Interviewer: An isoleucine on one strand of a bacterial toxin sits amid the site where this nanobody is modelled, with a serine a few residues along.

The target's sequence is: MIVWDEKKNIKLKLERNISFETVSDIILNKQYLDILDNPSRADQNLFVIEVNKYIYAVPFIIDKESNIVLKTIFPSRKLNKKYGGKND

The starting nanobody is: QVQLQESGGGLVQAGGSLRLSCATSTHKLNLYSMAWFRQAPGKEREFVAVLLHGSGKTDYANSVKNRFTISRDNAKNTVYLQMNSLKPEDTAVYYCAAVPLGGLSSRPSDYDNWGQGTQVTVSS

Computed backbone of the complex, before any changes:
């Protein structure tokens, strides 16, 4: 199961116009580009996803019940250079 | 992409035991659901056992329940299949398969990465 903090989700929708629901659909359909180590948080990994021509990192953990717990969604210039191209 | 290499196959008499190993190239084995499949000549690839990412919950084909055990050693980045009470019907090429964050799936199409296989032959 994929889970998240709904208070964080509301903030992401308001501030960044992106949601955990969108990310969840991408993950469930195996449409993520990669899974990486999180260089800032050794206990976390990152999904690399593309939404609306831009590349985002999605930190996550796996909990004791094997749920994927999404933490946040942020755009990444570094990952955009590596995985992205302009979708022109 | 994770690379998988099976070993431990061979010839064994009925009633005997073997332990297969699947060495993986990842240091994050707990992110993967891992499975064993087997294929006998002229037959389709058959599910044997699966180990879930994270918790390591397991499931087995009915034909191998209580005889085979799948396990994981995260420190060695290796998955095992302990096969006891072997029968001639267990003769097959055994394949290790992996998928990131998968379920307890018995379908080969749900797995992204496969090893080359190891032959197990059980004589009567």
């Amino acid at each position: 199961m994929i889970v998240w903090d709904e208070k964080k989700n509301i903030k992401l929708k308001l501030e960044r116009n992106i949601s955990f629901e969108t990310v969840s659909d991408i993950i469930l359909n195996k449409q993520y580009l990669d899974i990486l180590d999180n260089p800032s948080r050794a206990d976390q990994n990152l999904f690399v996803i593309e939404v609306n021509k831009y590349i985002y990192a999605v930190p996550f953990i796996i909990d004791k019940e094997s749920n994927i717990v999404l933490k946040t969604i942020f755009p990444s210039r570094k990952l955009n250079k590596k995985y992205g191209g302009k979708n022109d | 992409q994770v690379q998988l290499q099976e070993s431990g196959g061979g010839l064994v008499q009925a009633g005997g035991s073997l332990r297969l190993s699947c060495a993986t190239s990842t240091h994050k084995l707990n992110l993967y659901s891992m499975a064993w499949f087997r294929q006998a000549p002229g037959k389709e690839r058959e599910f044997v056992a699966v180990l879930l990412h994270g918790s390591g919950k397991t499931d087995y084909a009915n034909s191998v329940k209580n005889r085979f055990t799948i396990s994981r050693d995260n420190a060695k980045n290796t998955v095992y299949l302990q096969m006891n009470s072997l029968k001639p019907e267990d003769t097959a090429v055994y394949y290790c398969a992996a998928v990131p964050l998968g379920g307890l799936s018995s379908r080969p199409s749900d797995y992204d990465n496969w090893g080359q296989g190891t032959q197990v032959t059980v004589s009567s």

What holds them together?

Designer: All structures and binding outcomes here are computed predictions, with nothing measured in an assay. Numbering is sequential along each chain, without an antibody scheme.

That isoleucine is target Ile62. The binder's Leu31 in CDR1 and His53 in CDR2 rest against it, while Leu101 in CDR3 covers it along with target Phe47, Phe60 and Ile68. The serine, target Ser66, touches binder Leu52 and hydrogen-bonds with His53 and Ser55. Binder Lys28 forms a salt bridge with target Asp37, and binder Asp110 makes a backbone hydrogen bond to target Lys30.

Interviewer: The first trial is Gly54Asp, in CDR2. Is it predicted to outperform the starting design at binding?

Designer: No, it underperforms. The glycine only grazes target Ile62 and Ser66, and with aspartate the binder has no reliable placement. A charged side chain may be hard to accommodate so near a hydrophobic residue.

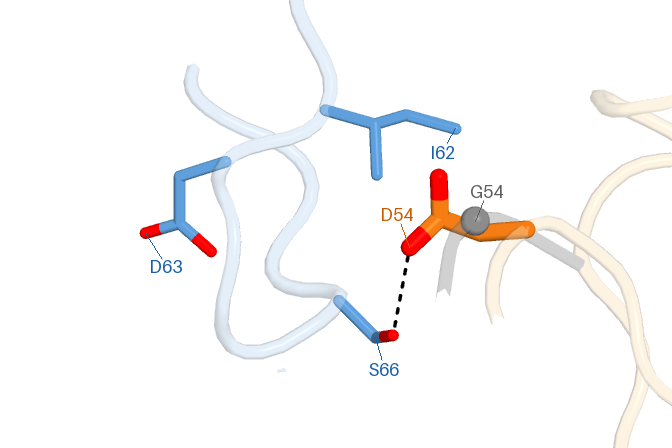
Gly54Asp beside target Ile62, Asp63 and Ser66, with the old side chain gray, the new one orange and target residues blue. These views use one predicted model apiece and draw its polar contacts as dashes; a bond that most other predictions lack is treated as absent in the text.

Interviewer: Would Leu31Phe, in CDR1, likely compromise the binder's hold?

Designer: Yes, it likely would. Leucine lies against target Ile62, whereas the phenylalanine variant finds no convincing position. Both are hydrophobic, so I suspect the larger, flat ring is a poor fit.

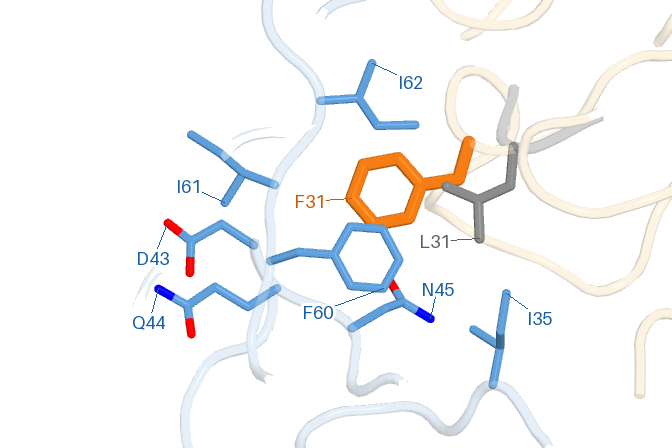
Leu31Phe among target Ile35, Asn45, Phe60 and Ile62.

Interviewer: Does Gly54Lys give better predicted affinity?

Designer: No, poorer. Glycine's light touch on target Ile62 and Ser66 again gives way to an uncertain complex. Since either charge does harm, the trouble may be room or backbone shape.

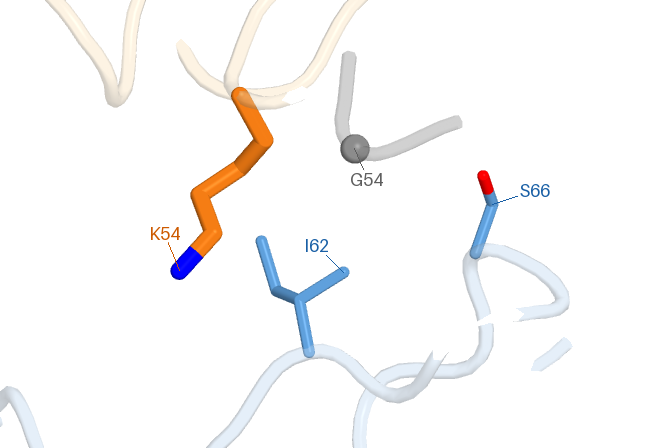
Gly54Lys with target Ile62 and Ser66.

Interviewer: Is Lys28Phe, in CDR1, expected to outperform the starting design?

Designer: No, it falls short. Phenylalanine cannot form lysine's salt bridge to target Asp37, and the binder's placement becomes doubtful. This trial cannot separate the lost charge from the added ring.

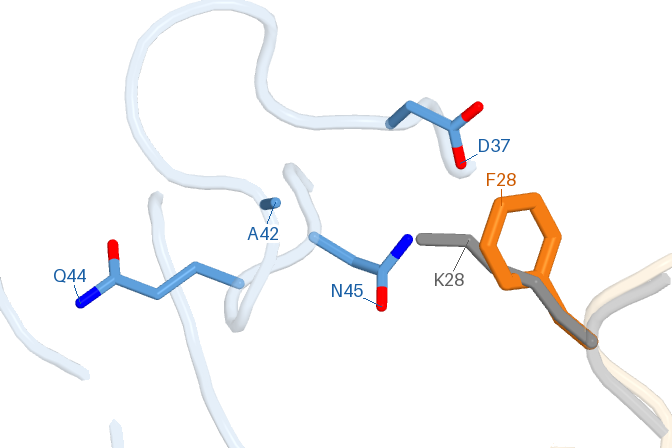
Lys28Phe, overlaid on the earlier design's pose, near target Asp37, Ala42, Gln44 and Asn45.

Interviewer: Would Asn30His, also in CDR1, likely loosen the hold?

Designer: Unlikely; the hold probably stays the same. Asparagine merely brushes target Ile62, and histidine has no lasting contact, so little seems at stake here. The starting design remains the best design so far.

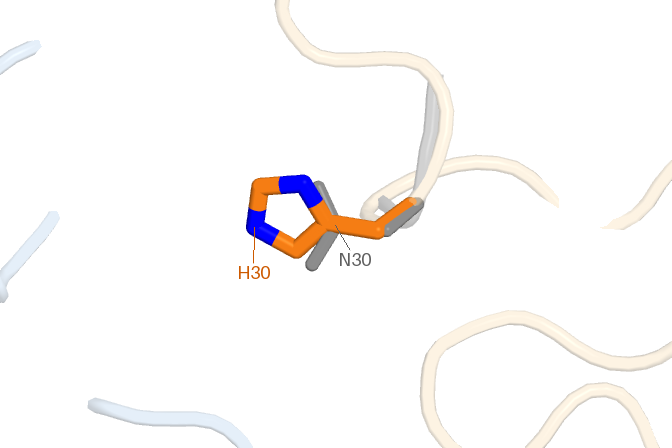
Asn30His, with no target residue close enough to be drawn.

Interviewer: Does Asp112Ala, in CDR3, improve the predicted affinity?

Designer: No, it lowers it. Aspartate makes only faint contact with target Lys30, yet the alanine variant cannot be placed with confidence. Opposite charges attract without close contact, which might explain the loss, though the aspartate could also support its own loop.

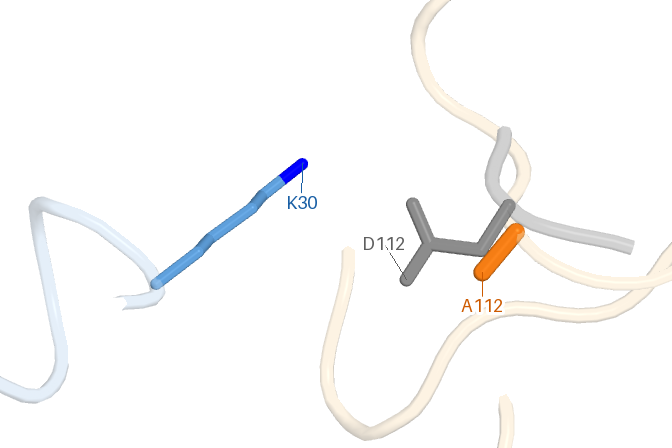
Asp112Ala with target Lys30.

Interviewer: Does Ser55Asn, in CDR2, outperform the starting design in the predictions?

Designer: Yes, it does. Asparagine keeps serine's hydrogen bonds with target Ser66, including the one through the binder's backbone, and adds another to the backbone of target Lys64. Its longer polar side chain plausibly reaches more of that loop. This becomes the best design so far.

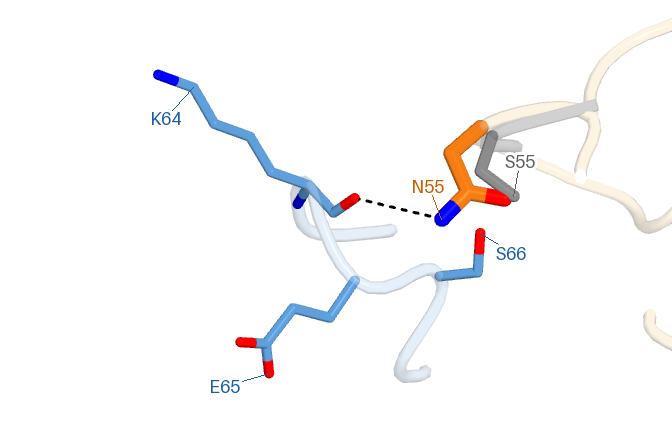
Ser55Asn beside target Lys64, Glu65 and Ser66.

Interviewer: With Asn55 in place, would Leu31Gln likely compromise the hold?

Designer: Yes, probably severely. Leucine now nestles against target Asn45 as well as Ile62, while glutamine leaves the binding arrangement unresolved. A polar amide is presumably a poor replacement for branched hydrocarbon against isoleucine.

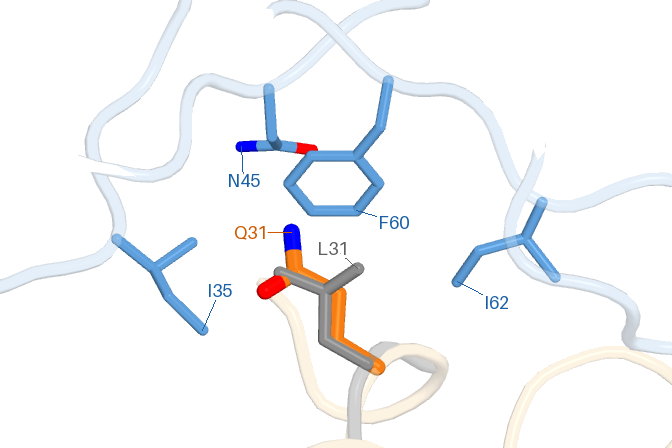
Leu31Gln, overlaid on the earlier design's pose, among target Ile35, Asn45, Phe60 and Ile62.

Interviewer: Does His53Tyr, in CDR2, give better predicted affinity than the best design so far?

Designer: Yes, better affinity. Tyrosine preserves histidine's contact with target Ile62 and its hydrogen bonding with Ser66, and also presses against that serine. Binder Leu52 loses its contact with Ser66, and Asn55 its bond to target Lys64, but the larger ring seems to more than compensate. Tyr53 is carried forward with Asn55.

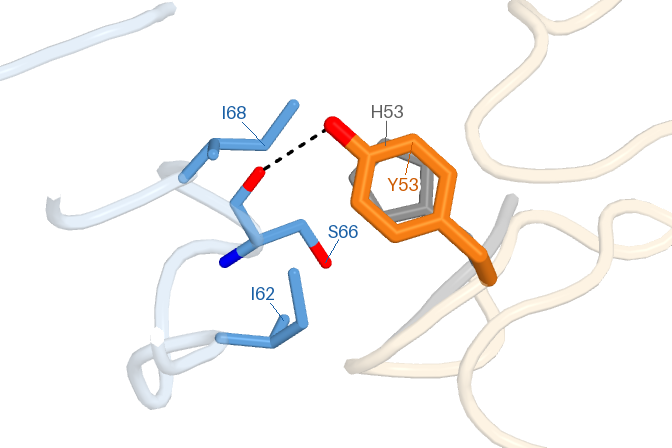
His53Tyr with target Ile62, Ser66 and Ile68.

Interviewer: On this background, is Gly54Asp predicted to outperform the best design so far?

Designer: No, it underperforms badly. Unlike glycine, aspartate sits firmly against target Ile62 and Ser66, and it hydrogen-bonds to the serine. However, binder Tyr53 and Asn55 both lose their backbone hydrogen bonds to Ser66. The side chain appears to make its contacts by displacing its neighbours.

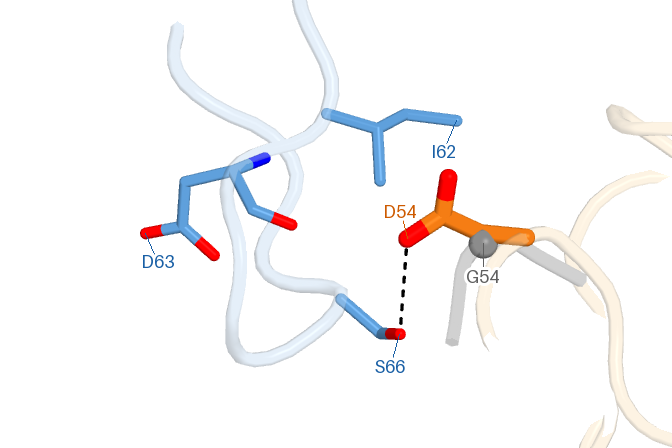
Gly54Asp near target Ile62, Asp63 and Ser66.

Interviewer: Would Tyr53Pro likely weaken the hold?

Designer: Yes, a large loss is expected. Tyrosine lies against target Ile62 and Ser66 and hydrogen-bonds with the latter; proline yields no trustworthy complex. It has no aromatic ring, lacks a backbone NH and restricts the loop's shape, any of which could matter.

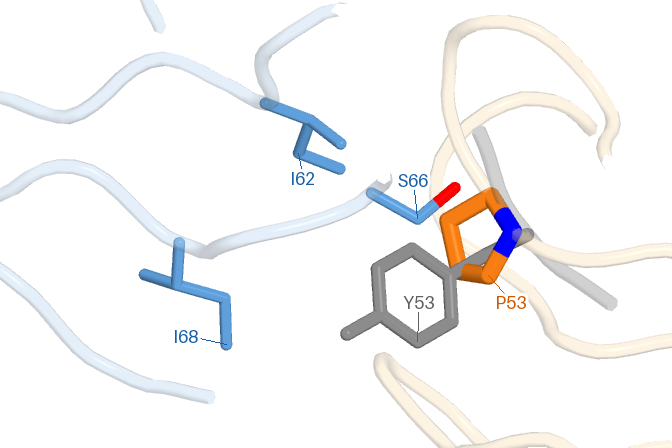
Tyr53Pro with target Ile62, Ser66 and Ile68.

Interviewer: Does Asn55Leu raise the predicted affinity?

Designer: No, affinity is far poorer. Leucine leans on target Lys64 and Glu65 and keeps the backbone hydrogen bond to Ser66, but its side chain cannot bond to that serine. Hydrophobic contact with two charged loop residues looks like a poor exchange for the polar link that serine and asparagine both supply.

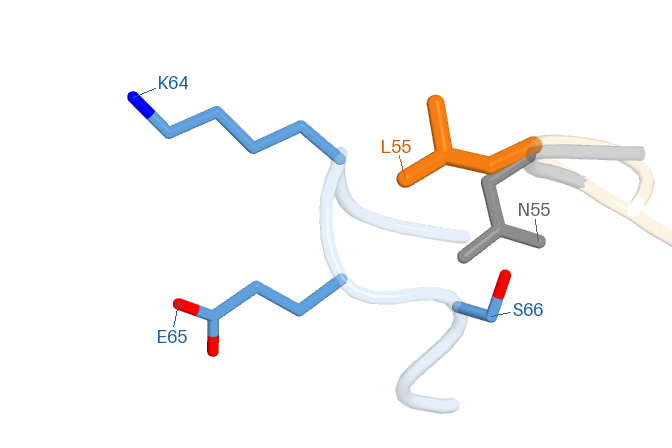
Asn55Leu beside target Lys64, Glu65 and Ser66.

Interviewer: Is Lys28Met expected to outperform the best design so far?

Designer: Yes, it comes out ahead. By this stage lysine hydrogen-bonds to the backbone of target Ala42 instead of pairing with Asp37. Methionine only skims target Ile35, Leu36, Asp37 and Asn45, but binder His27 now settles against Asp37. The gain may therefore be indirect. A charge is evidently dispensable here, and a flexible chain may fit where phenylalanine's ring, on the earlier background, does not. Met28 is kept.

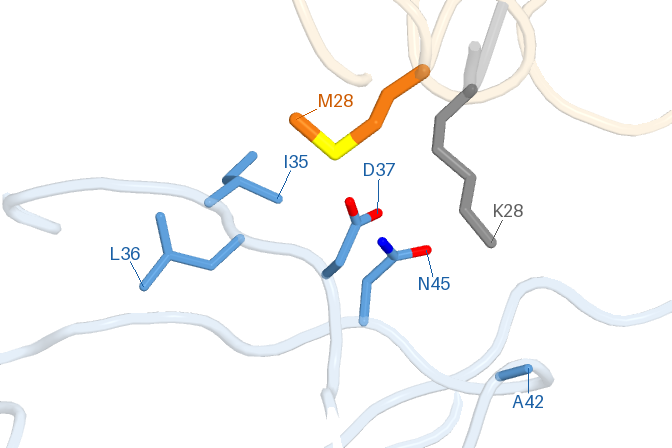
Lys28Met among target Ile35, Leu36, Asp37, Ala42 and Asn45.

Interviewer: Would Gly54Leu likely compromise the hold of this new design?

Designer: Yes, probably to a large degree. Where glycine just reaches target Ile62 and Ser66, leucine leaves the binder without a dependable position. An uncharged, hydrophobic side chain does harm too, which strengthens the case for a limit on space or backbone shape.

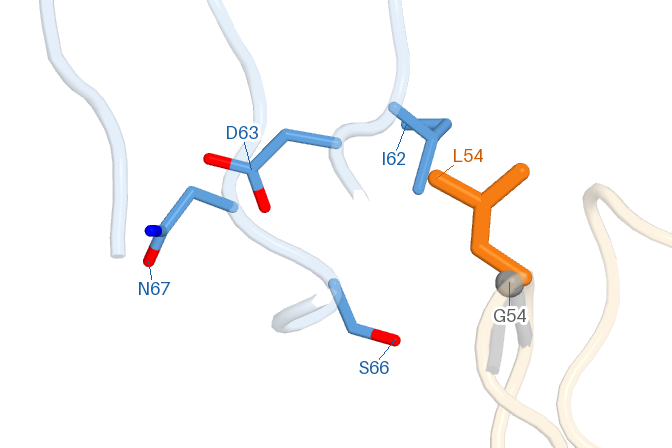
Gly54Leu, overlaid on the earlier design's pose, near target Ile62, Asp63, Ser66 and Asn67.

Interviewer: Does Leu31Arg give better predicted affinity?

Designer: No, much poorer. Leucine now fits against target Asn45, Phe60 and Ile62, and the arginine variant has no credible placement. Burying a charge there is probably costly. Taken with phenylalanine and glutamine, this suggests that both leucine's shape and its hydrophobicity count.

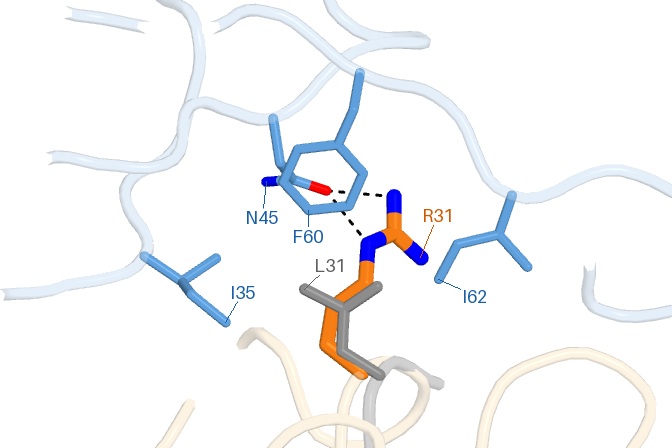
Leu31Arg among target Ile35, Asn45, Phe60 and Ile62.

Interviewer: Does Tyr53Ser outperform the best design so far in the predictions?

Designer: No, it trails far behind. Serine retains the hydrogen bond from the binder's backbone to target Ser66. It loses tyrosine's bond to that residue's backbone, along with the close fit against Ile62 and Ser66. A hydroxyl without the ring apparently is not enough.

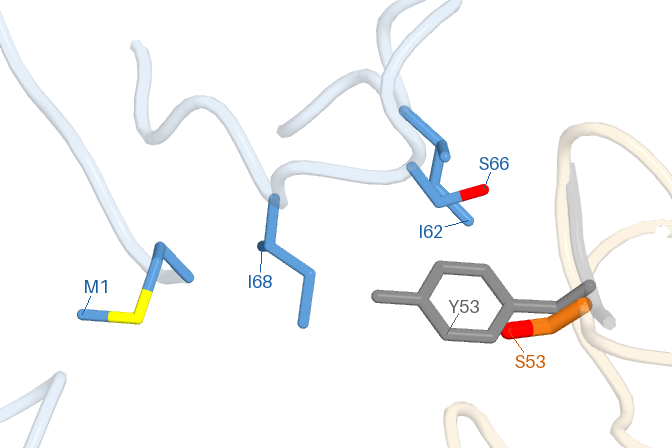
Tyr53Ser with target Met1, Ile62, Ser66 and Ile68.

Interviewer: Would Tyr53Asn likely loosen the hold?

Designer: Yes, probably a great deal. Tyrosine's well-defined seat on target Ile62 and Ser66 gives way to an uncertain arrangement. Asparagine can hydrogen-bond but offers little surface, so the aromatic ring shared by histidine and tyrosine seems to be what this position needs.

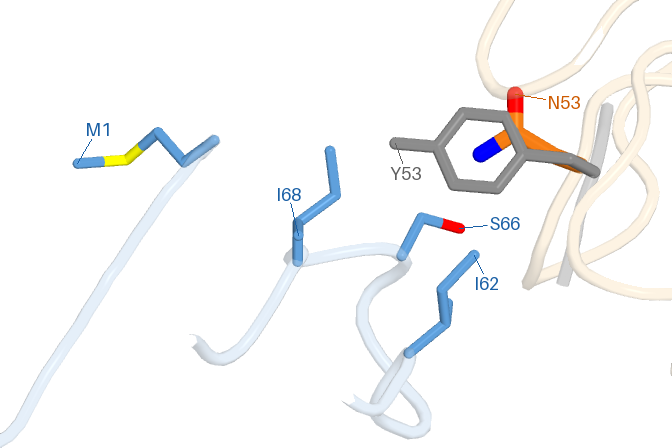
Tyr53Asn with target Met1, Ile62, Ser66 and Ile68.

Interviewer: Does Pro100Leu, in CDR3, improve the predicted affinity?

Designer: No, it is about equal. Leucine turns proline's glancing contact with target Tyr32 and Ile35 into a close one, and binder Asn55 regains its bond to the backbone of target Lys64. The contacts do not explain why this brings no gain. Pro100 stays.

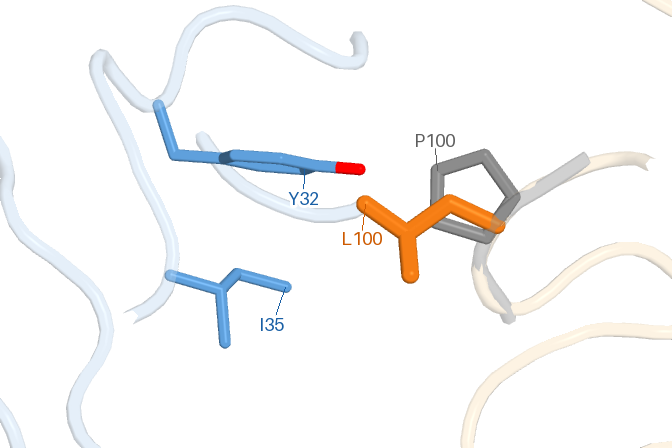
Pro100Leu against target Tyr32 and Ile35.

Interviewer: Is Gly54Asn predicted to outperform the best design so far?

Designer: No, it underperforms by a wide margin. Asparagine fills in against target Ile62 and Ser66, which glycine scarcely reaches, and hydrogen-bonds to the serine. Binder Pro100 moves against target Tyr32 and Ile35, and Asp110 gains a backbone bond to target Lys30. But binder Leu31 leaves target Phe60, and Tyr53 and Asn55 lose their backbone bonds to Ser66. Aspartate breaks those same bonds, so I infer that they outweigh the new contacts.

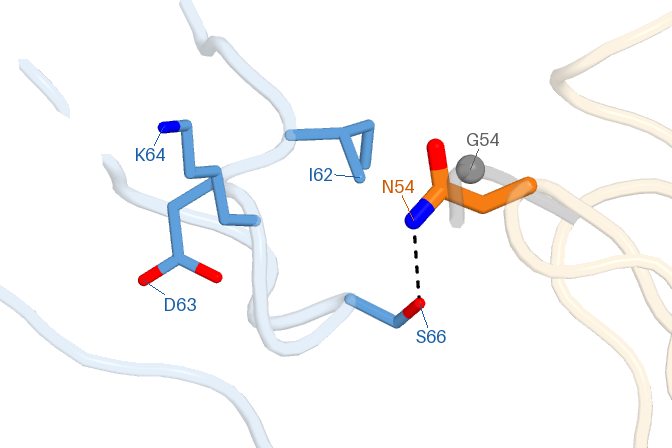
Gly54Asn near target Ile62, Asp63, Lys64 and Ser66.

Interviewer: Which design is best overall?

Designer: The one combining Ser55Asn, His53Tyr and Lys28Met. It is predicted to bind far better than the start, and its interface is modelled with confidence.

Its sequence is: QVQLQESGGGLVQAGGSLRLSCATSTHMLNLYSMAWFRQAPGKEREFVAVLLYGNGKTDYANSVKNRFTISRDNAKNTVYLQMNSLKPEDTAVYYCAAVPLGGLSSRPSDYDNWGQGTQVTVSS

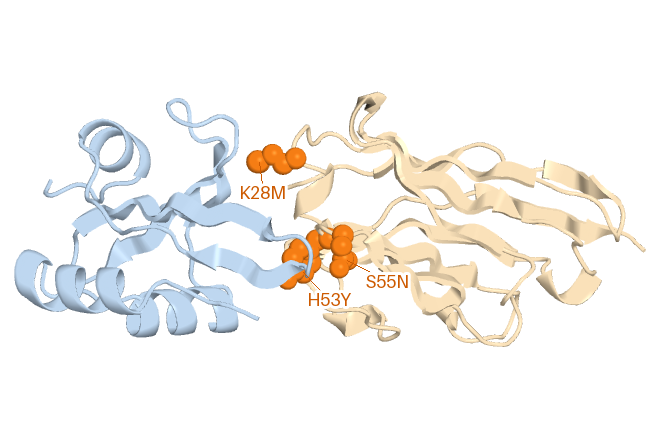
The whole final complex, with the target pale blue, the binder pale orange and side chains that differ from the start as orange spheres.

Interviewer: So what does this target want from a binder?

Designer: The predictions favor hydrophobic cover around target Ile62, next to hydrogen bonds with Ser66. On the binder, that means leucine at 31 against target Asn45, Phe60 and Ile62, and an aromatic ring at 53, with tyrosine the best of those tried. Position 55 suits a polar side chain, asparagine more than serine. Between them, glycine at 54 seems to let both neighbours make backbone bonds to Ser66. Binder Leu101 covers target Phe47 and Ile68, though no trial tests it.

Elsewhere, they favor methionine at 28, with binder His27 touching and hydrogen-bonding to target Asp37, and aspartate at 112, which forms a salt bridge with target Lys30 in the final design.

They argue against adding a side chain at 54, an aromatic, polar or charged residue at 31, proline or a small polar residue at 53, leucine at 55, phenylalanine at 28 and alanine at 112. Above all, they disfavor gaining contacts at the expense of the hydrogen bonds to target Ser66.